Designing a minibinder for a Flavonifractor plautii DUF3987 protein

The target is a DUF3987 domain-containing protein from Flavonifractor plautii, possibly a single domain of it.

Target sequence: VRRILSDQGSGIIRLSPEADEVRKSYQAYIEKKLGNEWEFMRDWGGKLTGAVVRIAALMHAAECLGPPTDSPISAETMASATSLGEFFSGHAEAAYQLMGANESQADAKYILKRLSAVRLNRVTRSELTRLCRGKFGKAEDMTAALNILVERRYLQEVETDVGYNNRTQIAYFINPAMAGNDGNNGNDAA

Starting binder sequence: MIRRKVRIAQAIAREFLDASPGGRLTASLTPEEDENGDRYLVVTARPVRPDPKPDEQIEIKIKLN

The predicted pose of the binder on its target:
């Protein structure tokens, strides 16, 4: 329960037992999602139920004729607030996808800068990992950024012959326009 | 009583802003009046980008009278 009414004072607005059951059910639903499809936003999602309860208290206070501490939050008000929680969840999923895309685009630019500095025609993923070790610890950390570079035709993904342990390796041909003499790097027709 | 409801609406708007990862929502308070003359303070959250779709927004209406 959170304070919502006073600049200087205090008061506790409580959930009715029925509203507390709605809250418990919602929290369990959210925790299940955070253990599964929402793992990527666990830090955000761990705070969601608290925000929803605070909003329920605010909605309750807006409906009260007298002091909102004189009556508990109803199950109906708590349930209405959980509908807002569903909106926040959808927004958070979209926001995290966008932030991941922006991070991947910044990572792609970093990789291009490293490649331009060394003027190679071809690199394996292992060689890229070594070249970019200042930013990425593992080859798989680079995957989203490399996909961007392939989509934009800075790189072309190829499989090599078997390497150690009879496994094919992924390598990339680097677009010759990046190796150009004029500095028009990264401008492509992708 | 109206001042209290304005403060509540502002607190809701703050919760909308705080709920957004990376600050990707904005919130606004807009007075409205319906066809019956009832007055509301509408708290809206919407994405920080032009032309958000209707399902990308949410409203809470607080009746003022």
């Amino acid at each position: 329960v959170r304070r919502i009414l006073s600049d200087q004072g205090s008061g506790i607005i409580r959930l009715s037992p029925e509203a507390d059951e709605v809250r418990k059910s919602y929290q369990a639903y959210i925790e299940k999602k955070l253990g599964n499809e929402w793992e990527f936003m666990r830090d955000w999602g761990g705070k969601l139920t608290g925000a929803v309860v605070r909003i329920a208290a605010l909605m309750h206070a807006a409906e009260c004729l007298g002091p909102p501490t004189d009556s508990p939050i109803s199950a109906e008000t708590m349930a209405s607030a959980t509908s807002l929680g569903e909106f926040f969840s959808g927004h958070a999923e979209a926001a995290y996808q966008l932030m991941g895309a922006n991070e991947s685009q910044a990572d792609a630019k970093y990789i291009l800068k490293r490649l331009s500095a060394v003027r190679l025609n071809r690199v394996t993923r292992s060689e890229l990992t070594r070249l970019c070790r200042g930013k990425f610890g593992k080859a798989e950390d680079m995957t989203a950024a490399l996909n961007i570079l392939v989509e934009r035709r800075y790189l072309q993904e190829v499989e090599t012959d078997v390497g150690y342990n009879n496994r094919t390796q992924i390598a990339y041909f680097i677009n010759p326009a990046m190796a150009g003499n004029d500095g028009n790097n990264g401008n492509d027709a992708a | 009583m109206i001042r209290r409801k304005v403060r509540i609406a502002q607190a809701i708007a703050r919760e909308f802003l705080d709920a957004s990862p990376g600050g990707r929502l904005t919130a606004s308070l807009t007075p409205e009046e319906d066809e019956n003359g009832d007055r509301y303070l509408v708290v809206t959250a919407r994405p920080v980008r032009p032309d958000p779709k209707p399902d990308e927004q949410i409203e809470i209406k607080i009746k003022l009278n």

All structures and changes in binding described here are computational predictions, not measurements.

The first mutant combines R to T at position 24 with I to V at position 58. The binder's R24, in a loop, lies against target A95 and L98, while its I58, on the third strand, contacts target L84 and F87. Under these mutations, predicted affinity for the target goes up. T24 keeps A95, gives up L98 and hydrogen-bonds to target H91, which loses its bond to binder S20. V58 retains its neighbors, and binder L25 now reaches target F88. Shorter side chains may let this region settle closer, but neither mutation can be credited alone. This mutant becomes the parent.

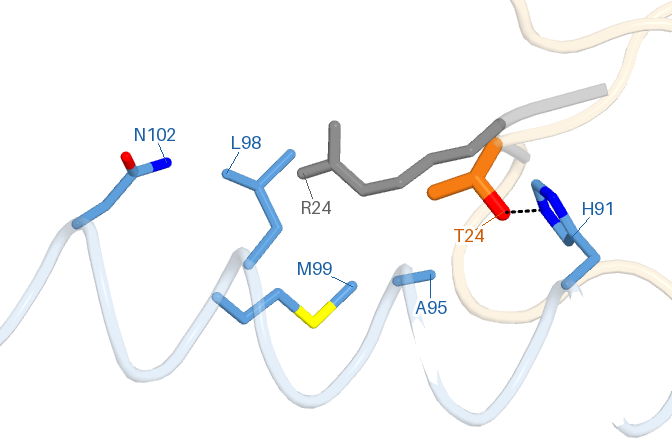
R to T at position 24, with the old side chain in gray, the new one in orange, and target residues including H91, A95 and L98 in blue. Here and below, any dashes link polar atoms that lie close in one sampled model; the description keeps to bonds found in a majority of the models.

Next come I to Y at position 8 and A to W at position 19, both in the binder's first helix. I8 touches target L58, A61 and A62, while A19 touches target F88 and hydrogen-bonds through its backbone to target W44. The predicted effect is reduced target engagement relative to the parent. Y8 loses L58. W19 keeps the backbone bond and trades F88 for target W44, K47, L48 and A51. Either large ring could be a poor fit, and this pair cannot tell us which.

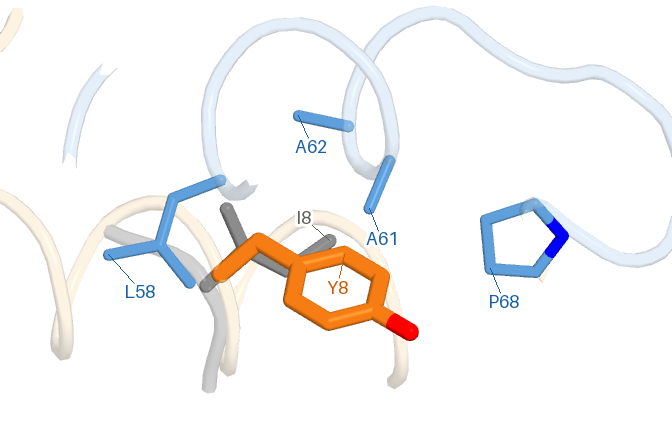
I to Y at position 8, beside target L58, A61 and A62.

Now take I to W at position 8 alone, again replacing the isoleucine that meets target L58, A61 and A62. All told, this mutant is predicted to bind more weakly. Like tyrosine, tryptophan keeps the alanines but loses L58, although binder F16 gains target L84. The site probably suits a compact aliphatic group better than a broad ring, so position 8 may also explain the previous result.

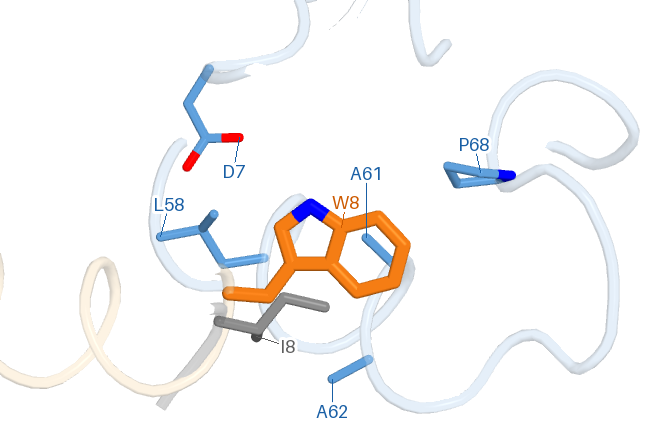
I to W at position 8, near target L58, A61 and A62.

The next mutant pairs R to E at position 4 with I to V at position 60. In the first helix, R4 hydrogen-bonds to the backbone of target A61; on the third strand, I60 rests against target M59 and L84. With these mutations, the binder is expected to bind about as strongly as the parent. E4 finds no lasting partner, and V60 keeps only L84. Meanwhile, binder F16 gains target L84, and the backbone of binder T24 bonds to target H91. The lost contacts may be dispensable, or the gains may offset them. The parent is retained.

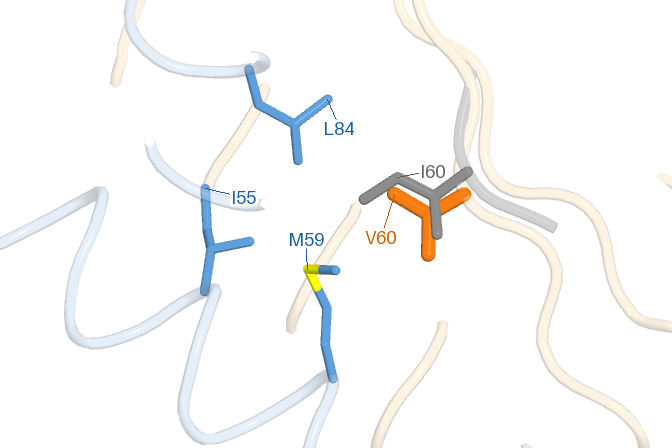
I to V at position 60, with target I55, M59 and L84.

Consider L to F at position 25, on the binder's first strand, where leucine sits against target F87, F88 and H91. Under this mutation, predicted affinity goes down. F25 holds F87 and H91 but loses F88, while binder F16 picks up target L84. An aromatic partner might seem natural for these rings, but leucine's branched shape apparently fits among them better.

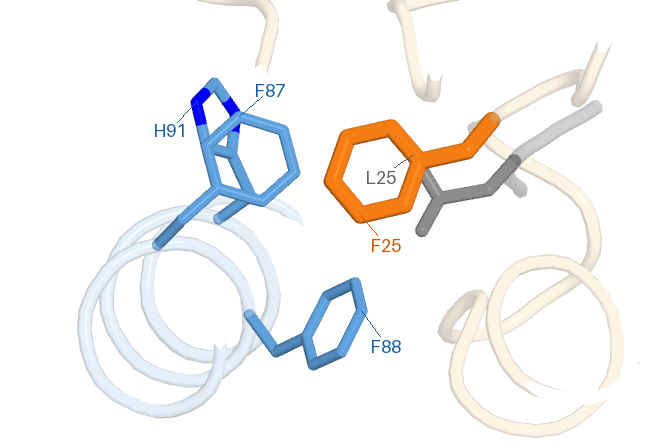
L to F at position 25, among target F87, F88 and H91.

Back in the first helix, we have E to S at position 15. The glutamate lies along target R54 and I55 and forms a salt bridge with R54. The computed effect is weaker engagement than the parent's. S15 touches only I55, though binder T24 adds a backbone hydrogen bond to target H91. Serine has neither the charge nor the reach to pair with the arginine, which likely explains the loss.

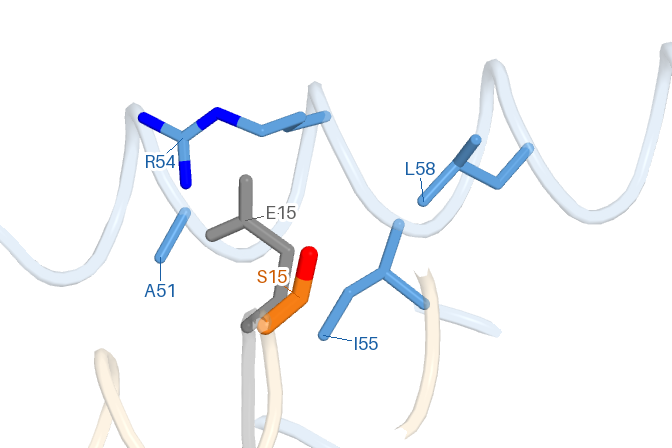
E to S at position 15, near target R54 and I55.

The following mutation is P to M at position 21, a loop residue nestled against target W44, A92 and Y96. Overall, the mutant binds more weakly in the prediction. M21 keeps those neighbors and adds target A95, so the contacts do not explain the result. One possibility is that proline's ring holds the loop in a useful shape, which flexible methionine cannot do.

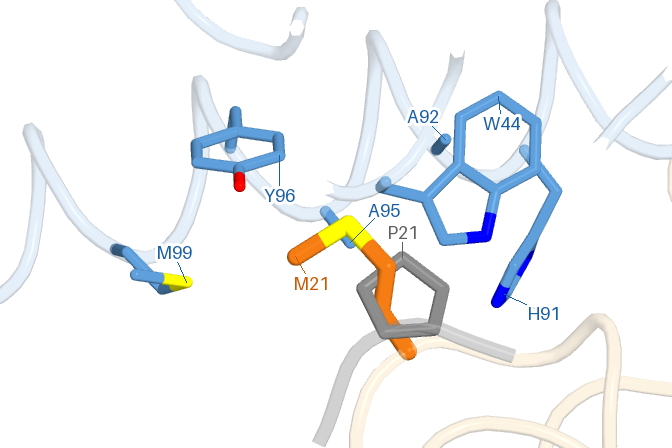
P to M at position 21, with target W44, A92, A95 and Y96.

We return to the leucine that meets target F87, F88 and H91, this time with L to E at position 25. If the binder is changed this way, it is expected to bind far less strongly. No reliable bound arrangement emerges, so new contacts cannot be assigned. Burying a carboxylate against aromatic rings would strip away its water with little compensation, a plausible reason why this costs more than phenylalanine does.

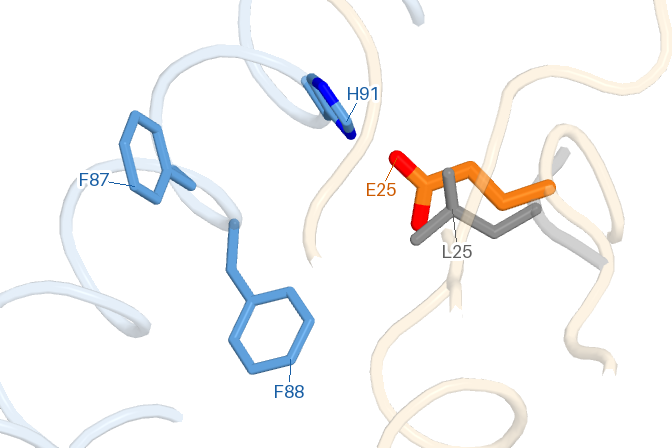
L to E at position 25, shown with target F87, F88 and H91.

With I to V at position 8, the side chain contacting target L58, A61 and A62 becomes one carbon smaller. Predicted affinity holds about steady. V8 loses A61 but keeps L58, while binder R4 gains a hydrogen bond to the backbone of target G66 and a contact with target P68. Both aromatic replacements lose L58, so keeping it may be what matters here. The parent stays the same.

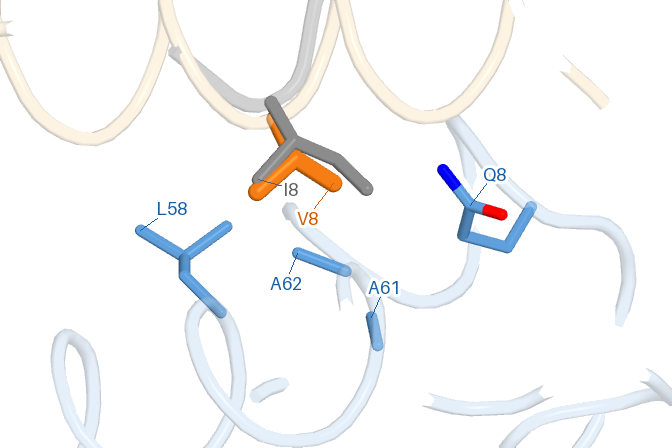
I to V at position 8, beside target L58, A61 and A62.

Another mutant combines E to D at position 15 with L to R at position 25. These replace the binder's salt-bridge partner for target R54, which also touches target I55, and its leucine against target F87, F88 and H91. The predicted effect on engagement is a large reduction, and the binder cannot be placed with any certainty. Given the result with glutamate at position 25, a charge there is the likelier culprit. The shorter aspartate could also contribute, since it is not tested alone.

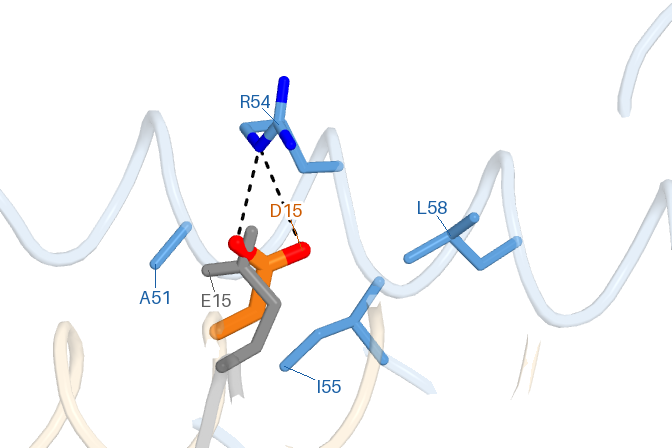
E to D at position 15, shown with target A51, R54, I55 and L58.

Next is I to Y at position 12, where the first helix leans on target L58. On balance, this mutant is predicted to bind more weakly. Y12 still touches L58, but binder F16 loses target I55, binder L25 loses target F88, and binder I62 loses target A62. Such scattered losses suggest that the bulky ring pushes the surfaces apart.

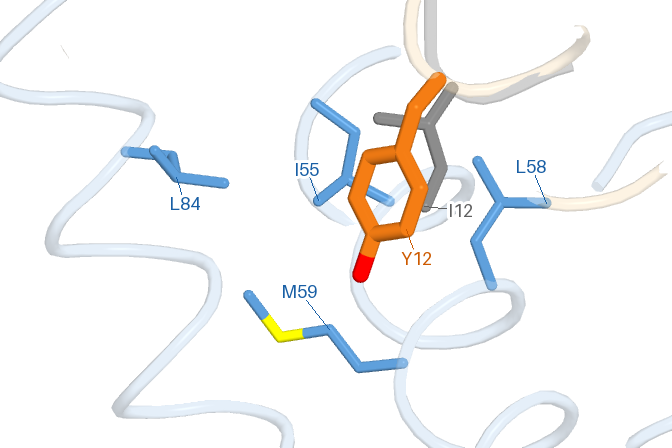
I to Y at position 12, with target I55, L58, M59 and L84.

Now K to Q at position 5 accompanies I to E at position 60. K5, in the first helix, only grazes target A62, whereas I60 lies against target M59 and L84. So mutated, the binder is expected to bind much less strongly, and no dependable complex is found. A charge on this hydrophobic patch is the probable cause, as valine appears tolerable at position 60, although the two mutations are not separated.

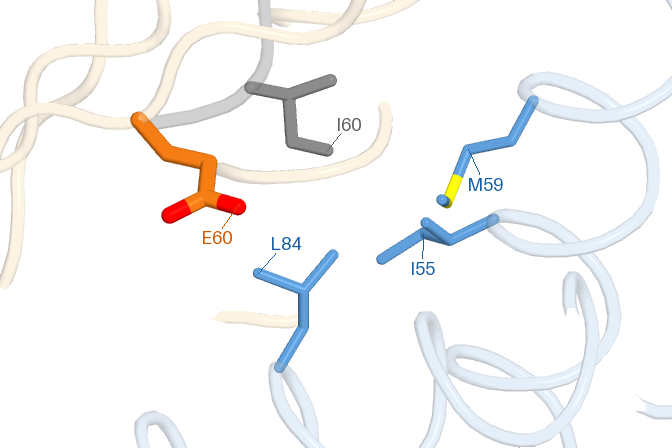
I to E at position 60, overlaid on the parent's pose, with target I55, M59 and L84.

The next mutation is D to P at position 55, in the loop before the third strand, where aspartate has no persistent contact with the target. Under this mutation, predicted affinity goes up. P55 itself just brushes target F87. Nearby, however, binder P47 meets target H91, binder R49 reaches target L98, and binder D51 hydrogen-bonds to H91. Proline restricts the backbone, so it may help indirectly by positioning the loop. This mutant becomes the parent.

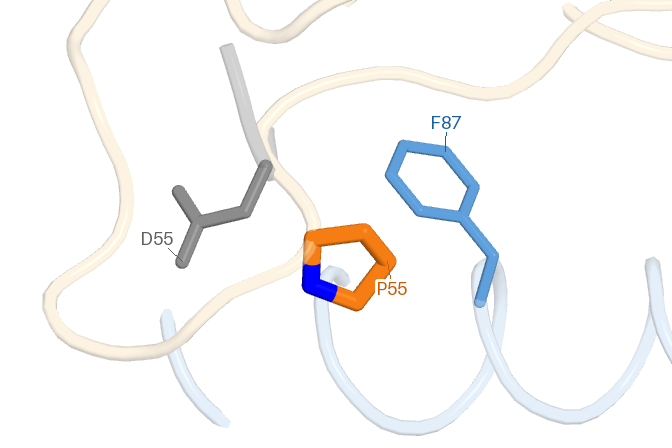
D to P at position 55, near target F87.

Consider A to L at position 19, whose alanine touches target F88 and makes a backbone hydrogen bond to target W44. The computed effect is improved engagement relative to the parent. L19 preserves both interactions and extends against target W44, L48 and A51. Binder A45 and V58 gain target F88 and binder P21 gains target H91, while binder R49 and D51 lose target L98 and A94, respectively. Leucine seems to fill a hydrophobic space without giving up F88, as tryptophan does in the earlier paired mutant. This mutant is carried forward as the parent.

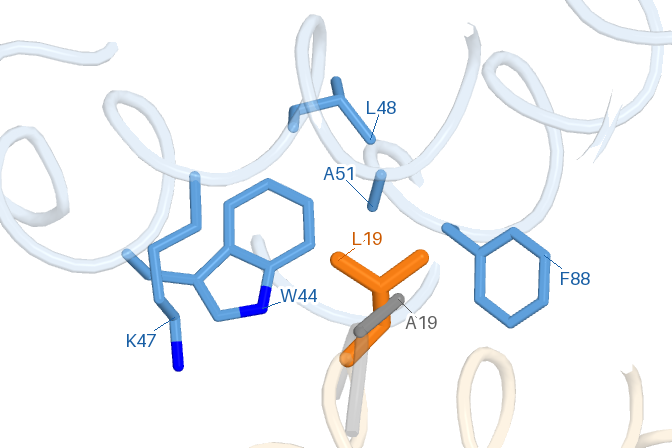
A to L at position 19, with target W44, L48, A51 and F88.

Then comes K to R at position 5, replacing the lysine that skims target A62. All told, the mutant is predicted to bind about the same. R5 hydrogen-bonds to the backbone of A62, but a bond at the edge of an interface competes with water and may add little. The parent is kept.

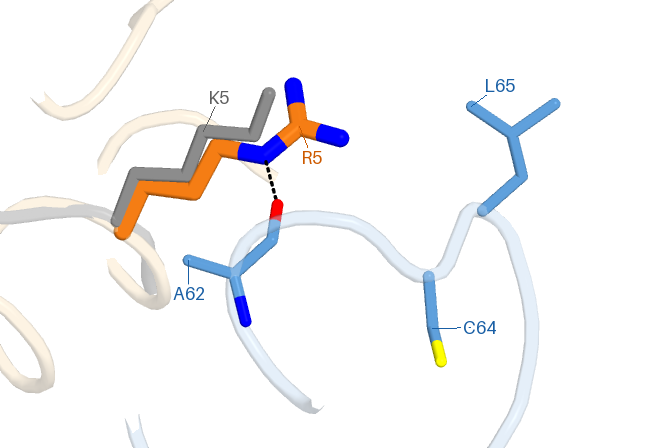
K to R at position 5, beside target A62, C64 and L65.

The best design carries R to T at position 24, I to V at position 58, D to P at position 55 and A to L at position 19. It is predicted to bind far more strongly than the starting binder, with a confidently modelled interface.

Final binder sequence: MIRRKVRIAQAIAREFLDLSPGGTLTASLTPEEDENGDRYLVVTARPVRPDPKPPEQVEIKIKLN

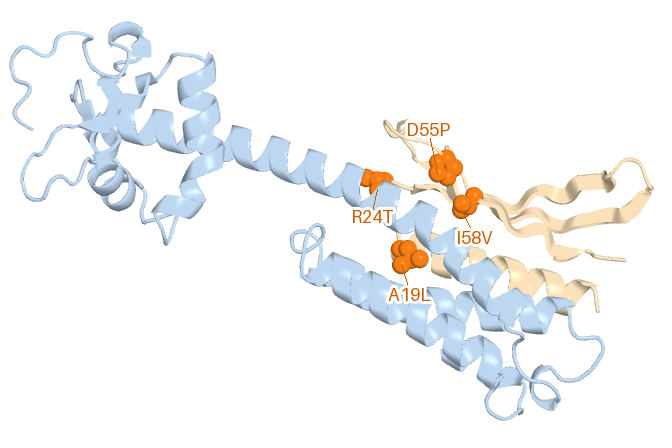
The final complex, with the target in pale blue, the binder in pale orange, and side chains that differ from the start as orange spheres.

For this largely hydrophobic, helical site, the predictions favor branched aliphatic side chains on the binder: isoleucine or valine at position 8 and isoleucine at 12 against target L58, leucine at 19 between target W44, L48, A51 and F88, and leucine at 25 against target F87, F88 and H91. Valine at 58 and isoleucine or perhaps valine at 60 cover target L84. Glutamate at 15 supplies the salt bridge to target R54, and threonine at 24, favored together with valine at 58, hydrogen-bonds to target H91. Prolines at 21 and 55 are preferred, possibly for shaping the loops, while positions 4 and 5 appear more forgiving. The predictions argue against aromatic rings at 8, 12 and 25, against losing the salt bridge, and most strongly against charge at 25 and probably at 60.